# Side-chain swaps in an antibody Fv modelled against YabP

The target was the sporulation protein YabP from Bacillota.

Target sequence: MVEQGKGKRQELHLFQRKLLEISGVQNVESFDSEEFLLQTELGHLTIRGQNLHIKNLNLEQGLVSIEGLVNSLSYLEPGSHSSNKGFLGKLFR

Starting Fv, numbered sequentially along each chain: VH: EVQLVQSGAEVKKPGSSVKVSCKASGGSISDAIVSWVRQAPGQGLEWMGGIIPTFGEKNYAQKFQGRVTITADESTSTAYMELSSLRSEDTAVYYCARRSDKGISVYIWGQGTLVTVSS VL: NFMLTQPHSVSESPGKTVTISCTRSSGSIGSRRVYWYQQRPGSAPTTVIYRDTERPSGVPDRFSGSIDSSSNSASLTISGLKTEDEADYYCQSQGGNIFHMVFGGGTKLTVL

Here is the predicted structure of the unmutated complex.
Amino acid sequence: MVEQGKGKRQELHLFQRKLLEISGVQNVESFDSEEFLLQTELGHLTIRGQNLHIKNLNLEQGLVSIEGLVNSLSYLEPGSHSSNKGFLGKLFR
Amino acid sequence: EVQLVQSGAEVKKPGSSVKVSCKASGGSISDAIVSWVRQAPGQGLEWMGGIIPTFGEKNYAQKFQGRVTITADESTSTAYMELSSLRSEDTAVYYCARRSDKGISVYIWGQGTLVTVSS
Amino acid sequence: NFMLTQPHSVSESPGKTVTISCTRSSGSIGSRRVYWYQQRPGSAPTTVIYRDTERPSGVPDRFSGSIDSSSNSASLTISGLKTEDEADYYCQSQGGNIFHMVFGGGTKLTVL
């Protein structure tokens, strides 16, 4: 019995910088065409790129697929996320 | 440019239900987050819930959990919000708003649907 | 969860500049995108700023958005005020998930 998608083993598979498949995702906290912020048990995962969009989403199974040109992926420790240093602040300031 | 056209105004009795529609034209709801937001007379905007139709993922504001049902029909590019067990304080204008998950992430709003719950 | 606080009303004369603040109660304002909506009486909201600073097509460049991390706030600035700018203005940010819209309480702008 799987109670929820939380605690699932996390894997990241990036194909040709254009398709990113991620398991172990607890929540998609925000996204747009240039960034995704994912909550995971291993920390917040930030993904930056161009023309990003959701290819597939199943939060019960903890699965997210992101399509677009991926530029970077960065983990932050749980509870260490600095909102002042978020993607937006870095992009414009 | 995508436009959202909502169903017409409704007058309802307490205890009944209302189902408001939101049809996209010039685009689709499949590549988008569709949100429902209401505004009581003279009040601010209050989020009710949303759906990503392509994936069937949805979420409701806790205040409305158990009374609201949000659905979509991709073949007609139409989203729906149904609110049950209506009370007088549910009198409001109900808006749908759409944000694409591709390209420019701008919310586009429907014209609003006035629902009046008369006691 | 967090709240977005806006002044209840602001007023200014035509041709002048007004700034409407949007202060976030907890967590950083810069952690999530901020949107600004204009709502004229009897009308639906329309987007005037998205992604903190961007204008949709058709929105005049006299509308601008900014983020101030030191006050933990976003601002909408309208220069060269016109009487047609008289409206309610709402800021909005992403809540705890991609569906959740958190709205400020709204600001009534009067152009005297």

Every structure and binding outcome described here came from computational prediction, and none was measured.

## 1. Heavy-chain F55Y

With heavy-chain F55Y, the binder was predicted to bind the target far less tightly than the starting design. In CDR-H2, F55 had rested against the target strand formed by I54, K55, N56 and L57. The tyrosine candidate could not be placed reliably, so its contacts were unknown. The added hydroxyl may have been hard to accommodate against this partly nonpolar surface. The swap was dropped.

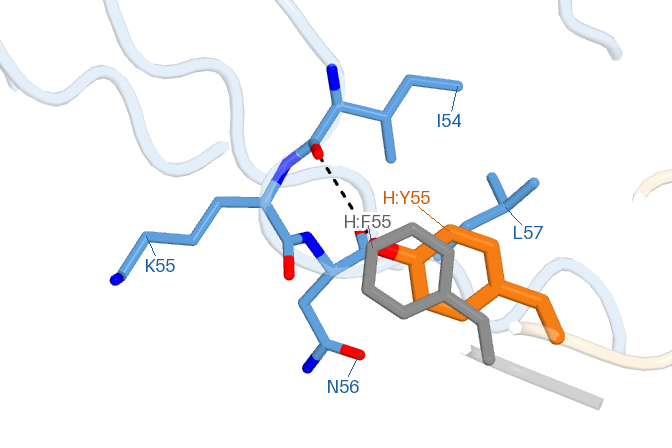
Heavy-chain F55Y beside target I54, K55, N56 and L57, with the old side chain in gray, the new one in orange and target residues in blue. Throughout, dashed lines are the polar contacts of just the one model drawn; the text goes by what most predictions agree on, which may be fewer bonds.

## 2. Light-chain R33K

Following light-chain R33K, the complex showed impaired predicted binding. R33, in CDR-L1, had formed salt bridges with target D32 and E35, and no dependable model of the lysine complex emerged. Lysine preserved the positive charge, which suggested that arginine's reach or its broad guanidinium group mattered for engaging both carboxylates. The starting design remained the running best.

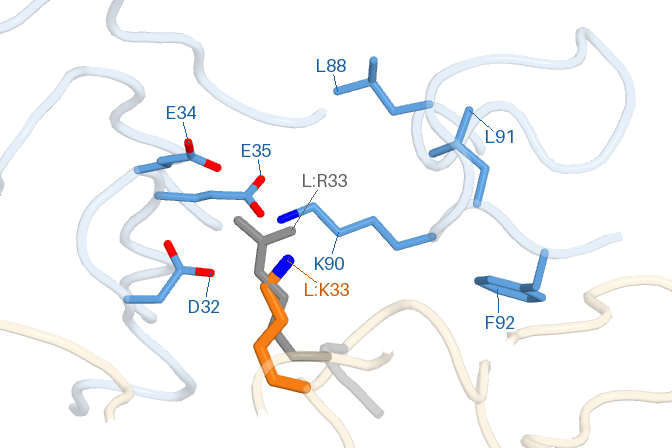
Light-chain R33K with nearby target residues, including D32, E34 and E35.

## 3. Heavy-chain D101Y

The heavy-chain D101Y variant was predicted to bind the target better. The CDR-H3 aspartate had lain against target F31. Tyrosine kept that contact, reached target I54 and formed a main-chain hydrogen bond with the I54 backbone, while light-chain R33 gained packing against target D32. The benefit plausibly came from engaging I54 and removing a negative charge from a hydrophobic patch. This candidate became the running best.

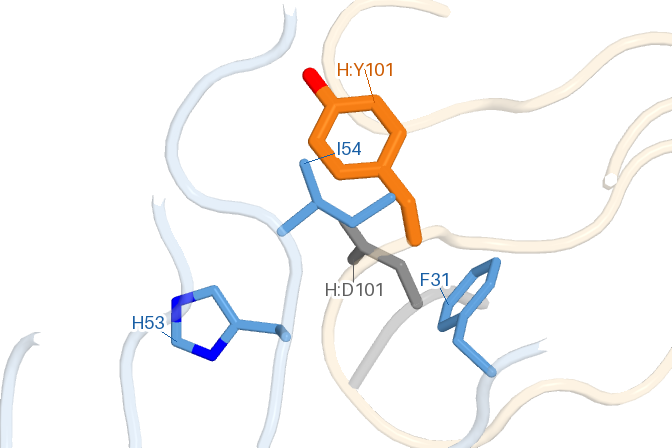
Heavy-chain D101Y with target F31, H53 and I54.

## 4. Heavy-chain F55Y on the D101Y background

Heavy-chain F55Y yielded a binder expected to grip the target far less firmly than the running best. Phenylalanine had still covered target I54 through L57, and the tyrosine candidate again lacked a trustworthy binding geometry. The same result on two backgrounds suggested that the site tolerated the hydroxyl poorly. F55 was retained.

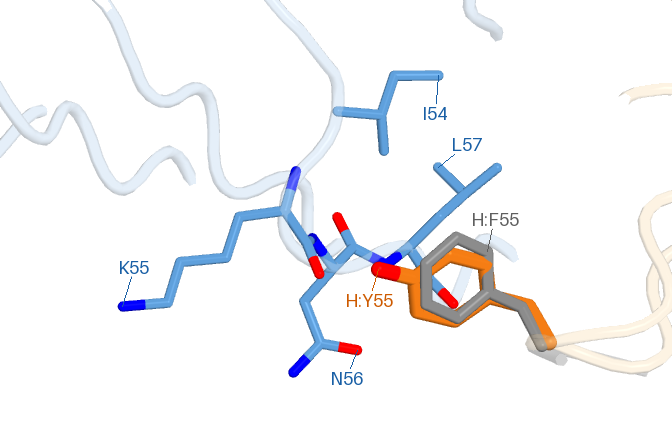
Heavy-chain F55Y laid onto the earlier design's pose, with target I54, K55, N56 and L57.

## 5. Light-chain I98M

Light-chain I98M was flagged as a predicted affinity gain. In CDR-L3, I98 had contacted target V28, S30 and F31 and shared a backbone hydrogen bond with V28. Methionine kept the V28 and F31 interactions, exchanged S30 for L57 and added a backbone hydrogen bond with target E29. Its longer, unbranched side chain may have fitted better between these hydrophobic residues, although the overall pose also shifted, so the effect need not have been purely local. The swap was carried forward with heavy-chain D101Y.

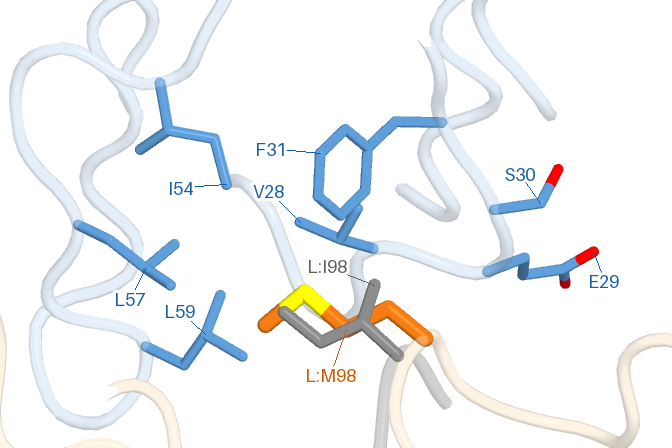
Light-chain I98M with target V28, E29, S30, F31, I54, L57 and L59.

## 6. Heavy-chain S105Y

With heavy-chain S105Y, the modelled binder held the target about as tightly as the running best. The CDR-H3 serine had only grazed target D32. Tyrosine lay against target F31, D32 and S33 and formed a hydrogen bond to the backbone of L52. The contacts did not explain why this larger footprint brought no benefit, and the swap was not kept.

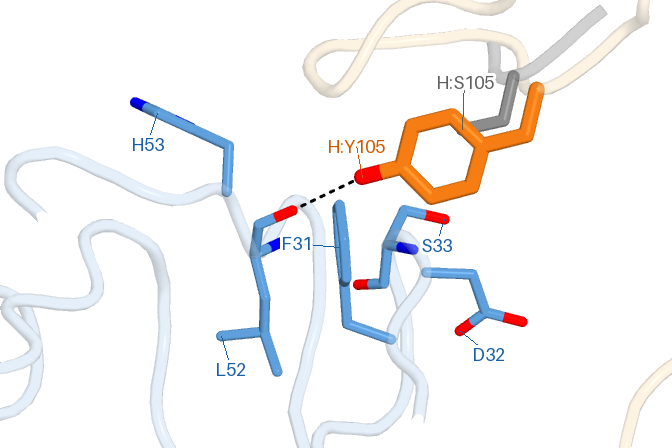
Heavy-chain S105Y with target F31, D32, S33, L52 and H53.

## 7. Light-chain S28F

Following light-chain S28F, computed binding was essentially unchanged. In the running best, this CDR-L1 serine had made no persistent contact with the target. Phenylalanine met target S83, in the stretch near the C terminus. A small polar residue probably offered the ring little hydrophobic surface to bury. Serine was retained.

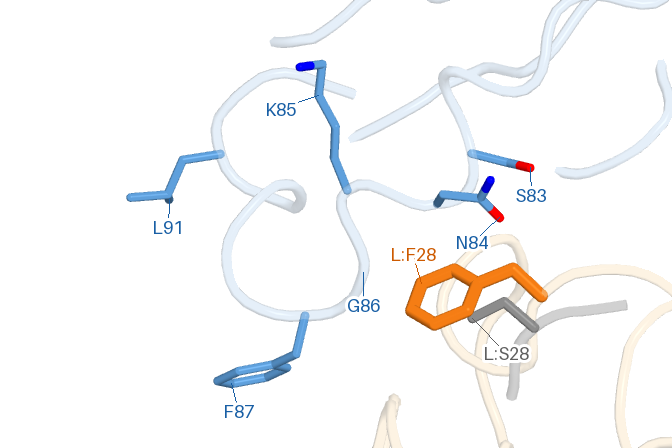
Light-chain S28F with target S83, N84, K85, G86, F87 and L91.

## 8. Heavy-chain E57I

The heavy-chain E57I variant was predicted to bind the target worse. The CDR-H2 glutamate had contacted target L57 and L59 and formed a hydrogen bond to the L59 backbone, whereas isoleucine touched only L57. Light-chain R51 also lost its salt bridge with target D32 and gained a hydrogen bond to target S33. Despite the neighbouring leucines, the position seemed to favor a side chain that could accept a hydrogen bond, though the lost salt bridge may also have contributed. The swap was dropped.

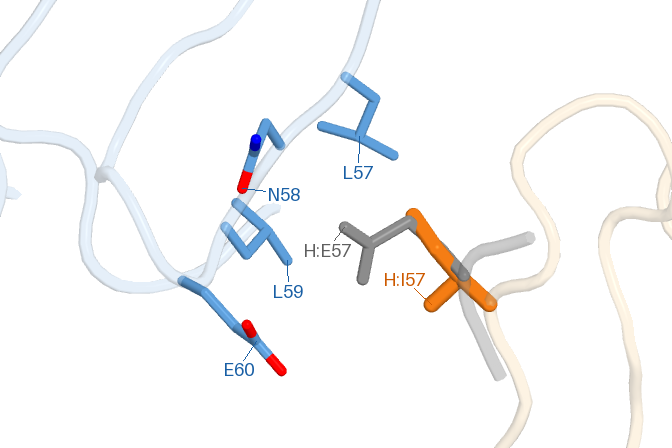
Heavy-chain E57I with target L57, N58, L59 and E60.

## 9. Light-chain N97Y

Light-chain N97Y yielded a binder expected to grip the target less firmly than the running best. N97, in CDR-L3, had brushed target N27, V28 and E29. Tyrosine settled against N27, and the adjacent light-chain M98 lost its backbone hydrogen bond with target E29. The bulky ring may have disturbed how the loop lay along the target strand. Asparagine was retained.

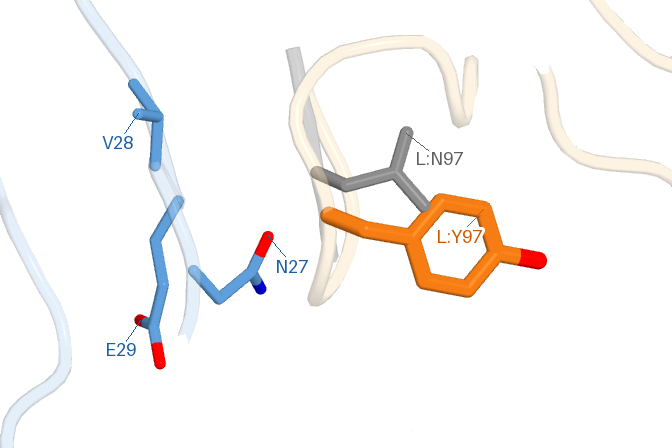
Light-chain N97Y with target N27, V28 and E29.

## 10. Heavy-chain I33T

Heavy-chain I33T registered as roughly neutral for predicted affinity. Both residues at this CDR-H1 position contacted target F31, suggesting that a smaller β-branched side chain sufficed. Heavy-chain I52 gained contact with target L57, while light-chain M98 lost its backbone hydrogen bond with target E29. Either these changes offset each other, or that bond alone did not account for the previous candidate's decline. The running best was unchanged.

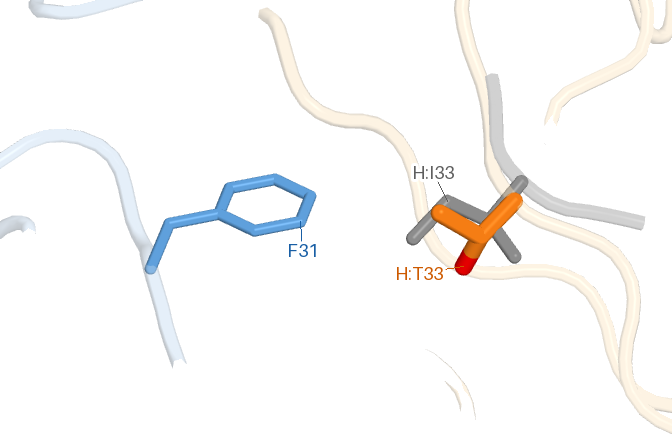
Heavy-chain I33T with target F31.

## 11. Heavy-chain I29F

With heavy-chain I29F, the binder was predicted to bind the target less tightly. Neither residue at this CDR-H1 position made lasting contact with the target, so the contacts did not explain the result. An indirect effect of the larger ring on loop shape was possible. The swap was dropped.

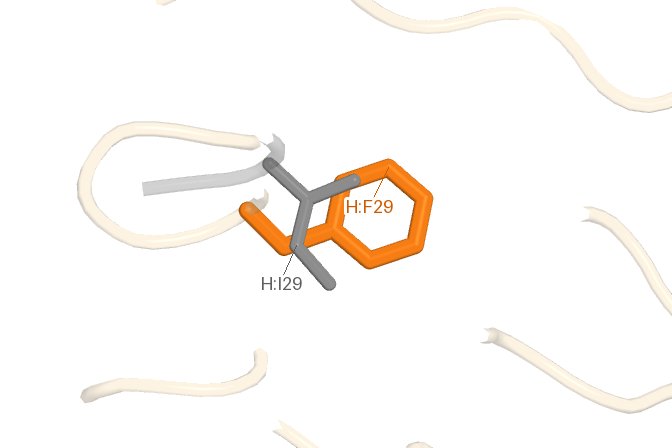
Heavy-chain I29F, with no target residue close enough to be drawn.

## 12. Heavy-chain Y101N

Following heavy-chain Y101N, the complex showed greatly improved predicted binding. In the running best, the CDR-H3 tyrosine had rested on target F31 and I54, by then without its earlier backbone hydrogen bond. Asparagine gave up F31, stayed against I54 and formed a hydrogen bond to the I54 backbone. Light-chain M98 also gained contact with target I54.

Taken together, aspartate, tyrosine and asparagine suggested that the site favored an uncharged residue able to engage I54, with no need for aromatic bulk. Unlike aspartate, asparagine could both donate and accept side-chain hydrogen bonds, and being smaller than tyrosine it may have left room for the methionine. This candidate became the running best.

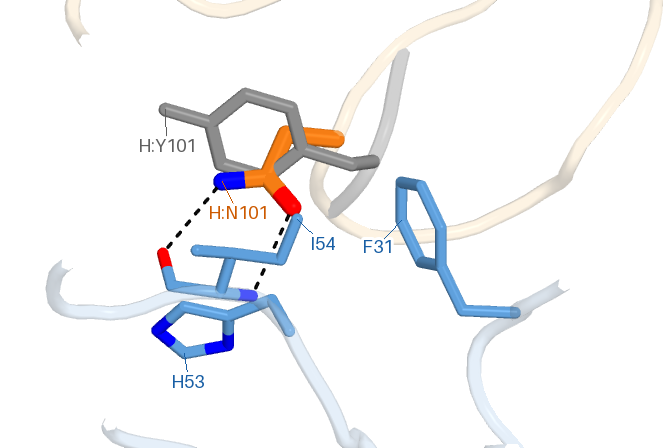
Heavy-chain Y101N with target F31, H53 and I54.

## 13. Light-chain G96D

The light-chain G96D variant was predicted to bind the target about equally well. Glycine and aspartate at this CDR-L3 position both used their backbone to form a hydrogen bond with target N27. That interaction required no side chain, which probably explained why the carboxylate made little difference. Glycine was retained.

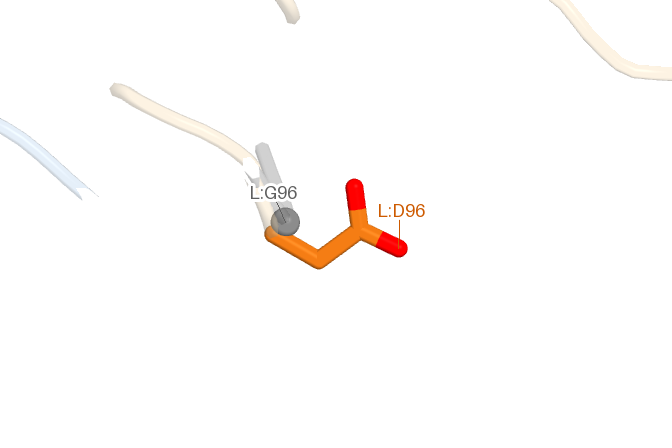
Light-chain G96D, with no target residue near enough to be shown.

## 14. Light-chain G95L

Light-chain G95L yielded a binder expected to grip the target about as firmly as the running best. The CDR-L3 glycine had made only glancing contact with target E29, and leucine found no consistent partner. Light-chain Q94 lost contact with target S30, as did light-chain M98 with target L57. Those contacts appeared dispensable in this setting, but the swap offered no advantage and was not kept.

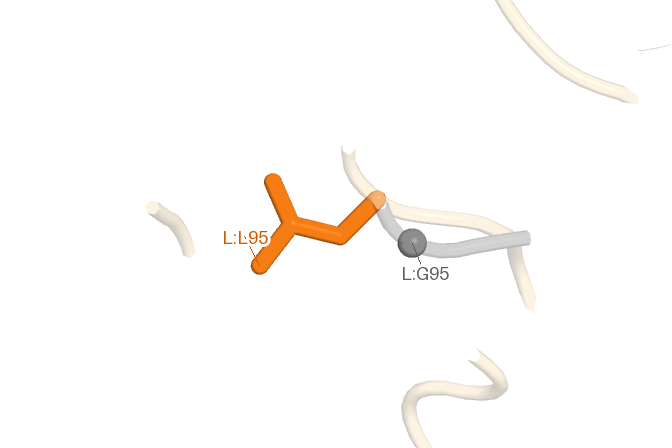
Light-chain G95L, with no target residue within drawing range.

## 15. Heavy-chain S105M

Heavy-chain S105M was flagged as making little difference to predicted affinity. Where the CDR-H3 serine had skimmed target D32, methionine lay against F31, D32 and S33. Heavy-chain N101 also gained packing against target F31, and light-chain R33 against target D32. As with tyrosine here, added contact brought no evident benefit, for reasons the contacts did not reveal. Serine was retained.

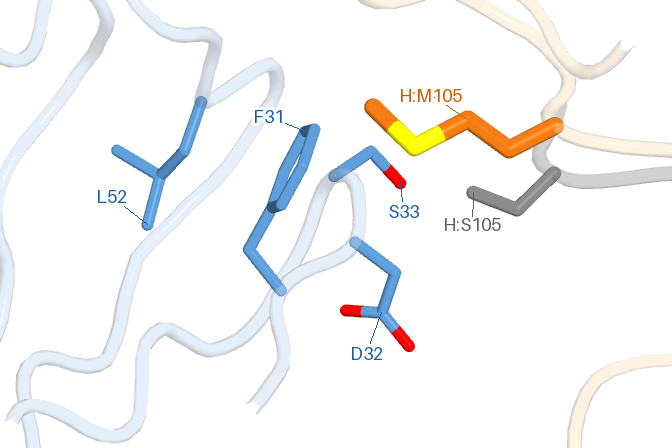
Heavy-chain S105M with target F31, D32, S33 and L52.

## Final design and target preferences

The best design was candidate 12, which differed from the start by heavy-chain D101N and light-chain I98M. It was predicted to bind far better than the starting Fv, and its interface was modelled with confidence.

Final sequence: VH: EVQLVQSGAEVKKPGSSVKVSCKASGGSISDAIVSWVRQAPGQGLEWMGGIIPTFGEKNYAQKFQGRVTITADESTSTAYMELSSLRSEDTAVYYCARRSNKGISVYIWGQGTLVTVSS VL: NFMLTQPHSVSESPGKTVTISCTRSSGSIGSRRVYWYQQRPGSAPTTVIYRDTERPSGVPDRFSGSIDSSSNSASLTISGLKTEDEADYYCQSQGGNMFHMVFGGGTKLTVL

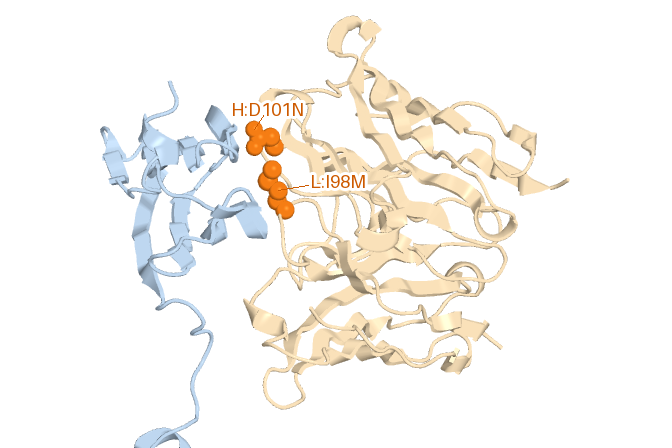
The whole final complex, with the target in pale blue, the binder in pale orange and the side chains that differ from the start as orange spheres.

The predictions favored a binder that covered the hydrophobic target residues V28, F31, I54 and L57 while forming hydrogen bonds to the nearby backbone. Among the residues tried, the preferred ones were a plain aromatic ring at heavy-chain 55, a hydrogen-bond-accepting glutamate at heavy-chain 57, a compact neutral amide at heavy-chain 101 and a flexible hydrophobic methionine at light-chain 98.

The target's acidic residues were met by light-chain arginines: R32 paired with target E29, R33 with D32 and E35, and R51 with D32 and E34. Only R33 was varied, so the roles of the others, like that of heavy-chain R99 against target F31, rested on modelled contacts alone.

The predictions disfavored tyrosine at heavy-chain 55, isoleucine at heavy-chain 57, lysine at light-chain 33, and the aromatic residues tried at heavy-chain 29 and light-chain 97. Extra bulk at heavy-chain 105 or light-chain 28 added contact without improving predicted binding. Overall, the predictions favored well-fitted, uncharged side chains near target F31 and I54 over a simply larger interface.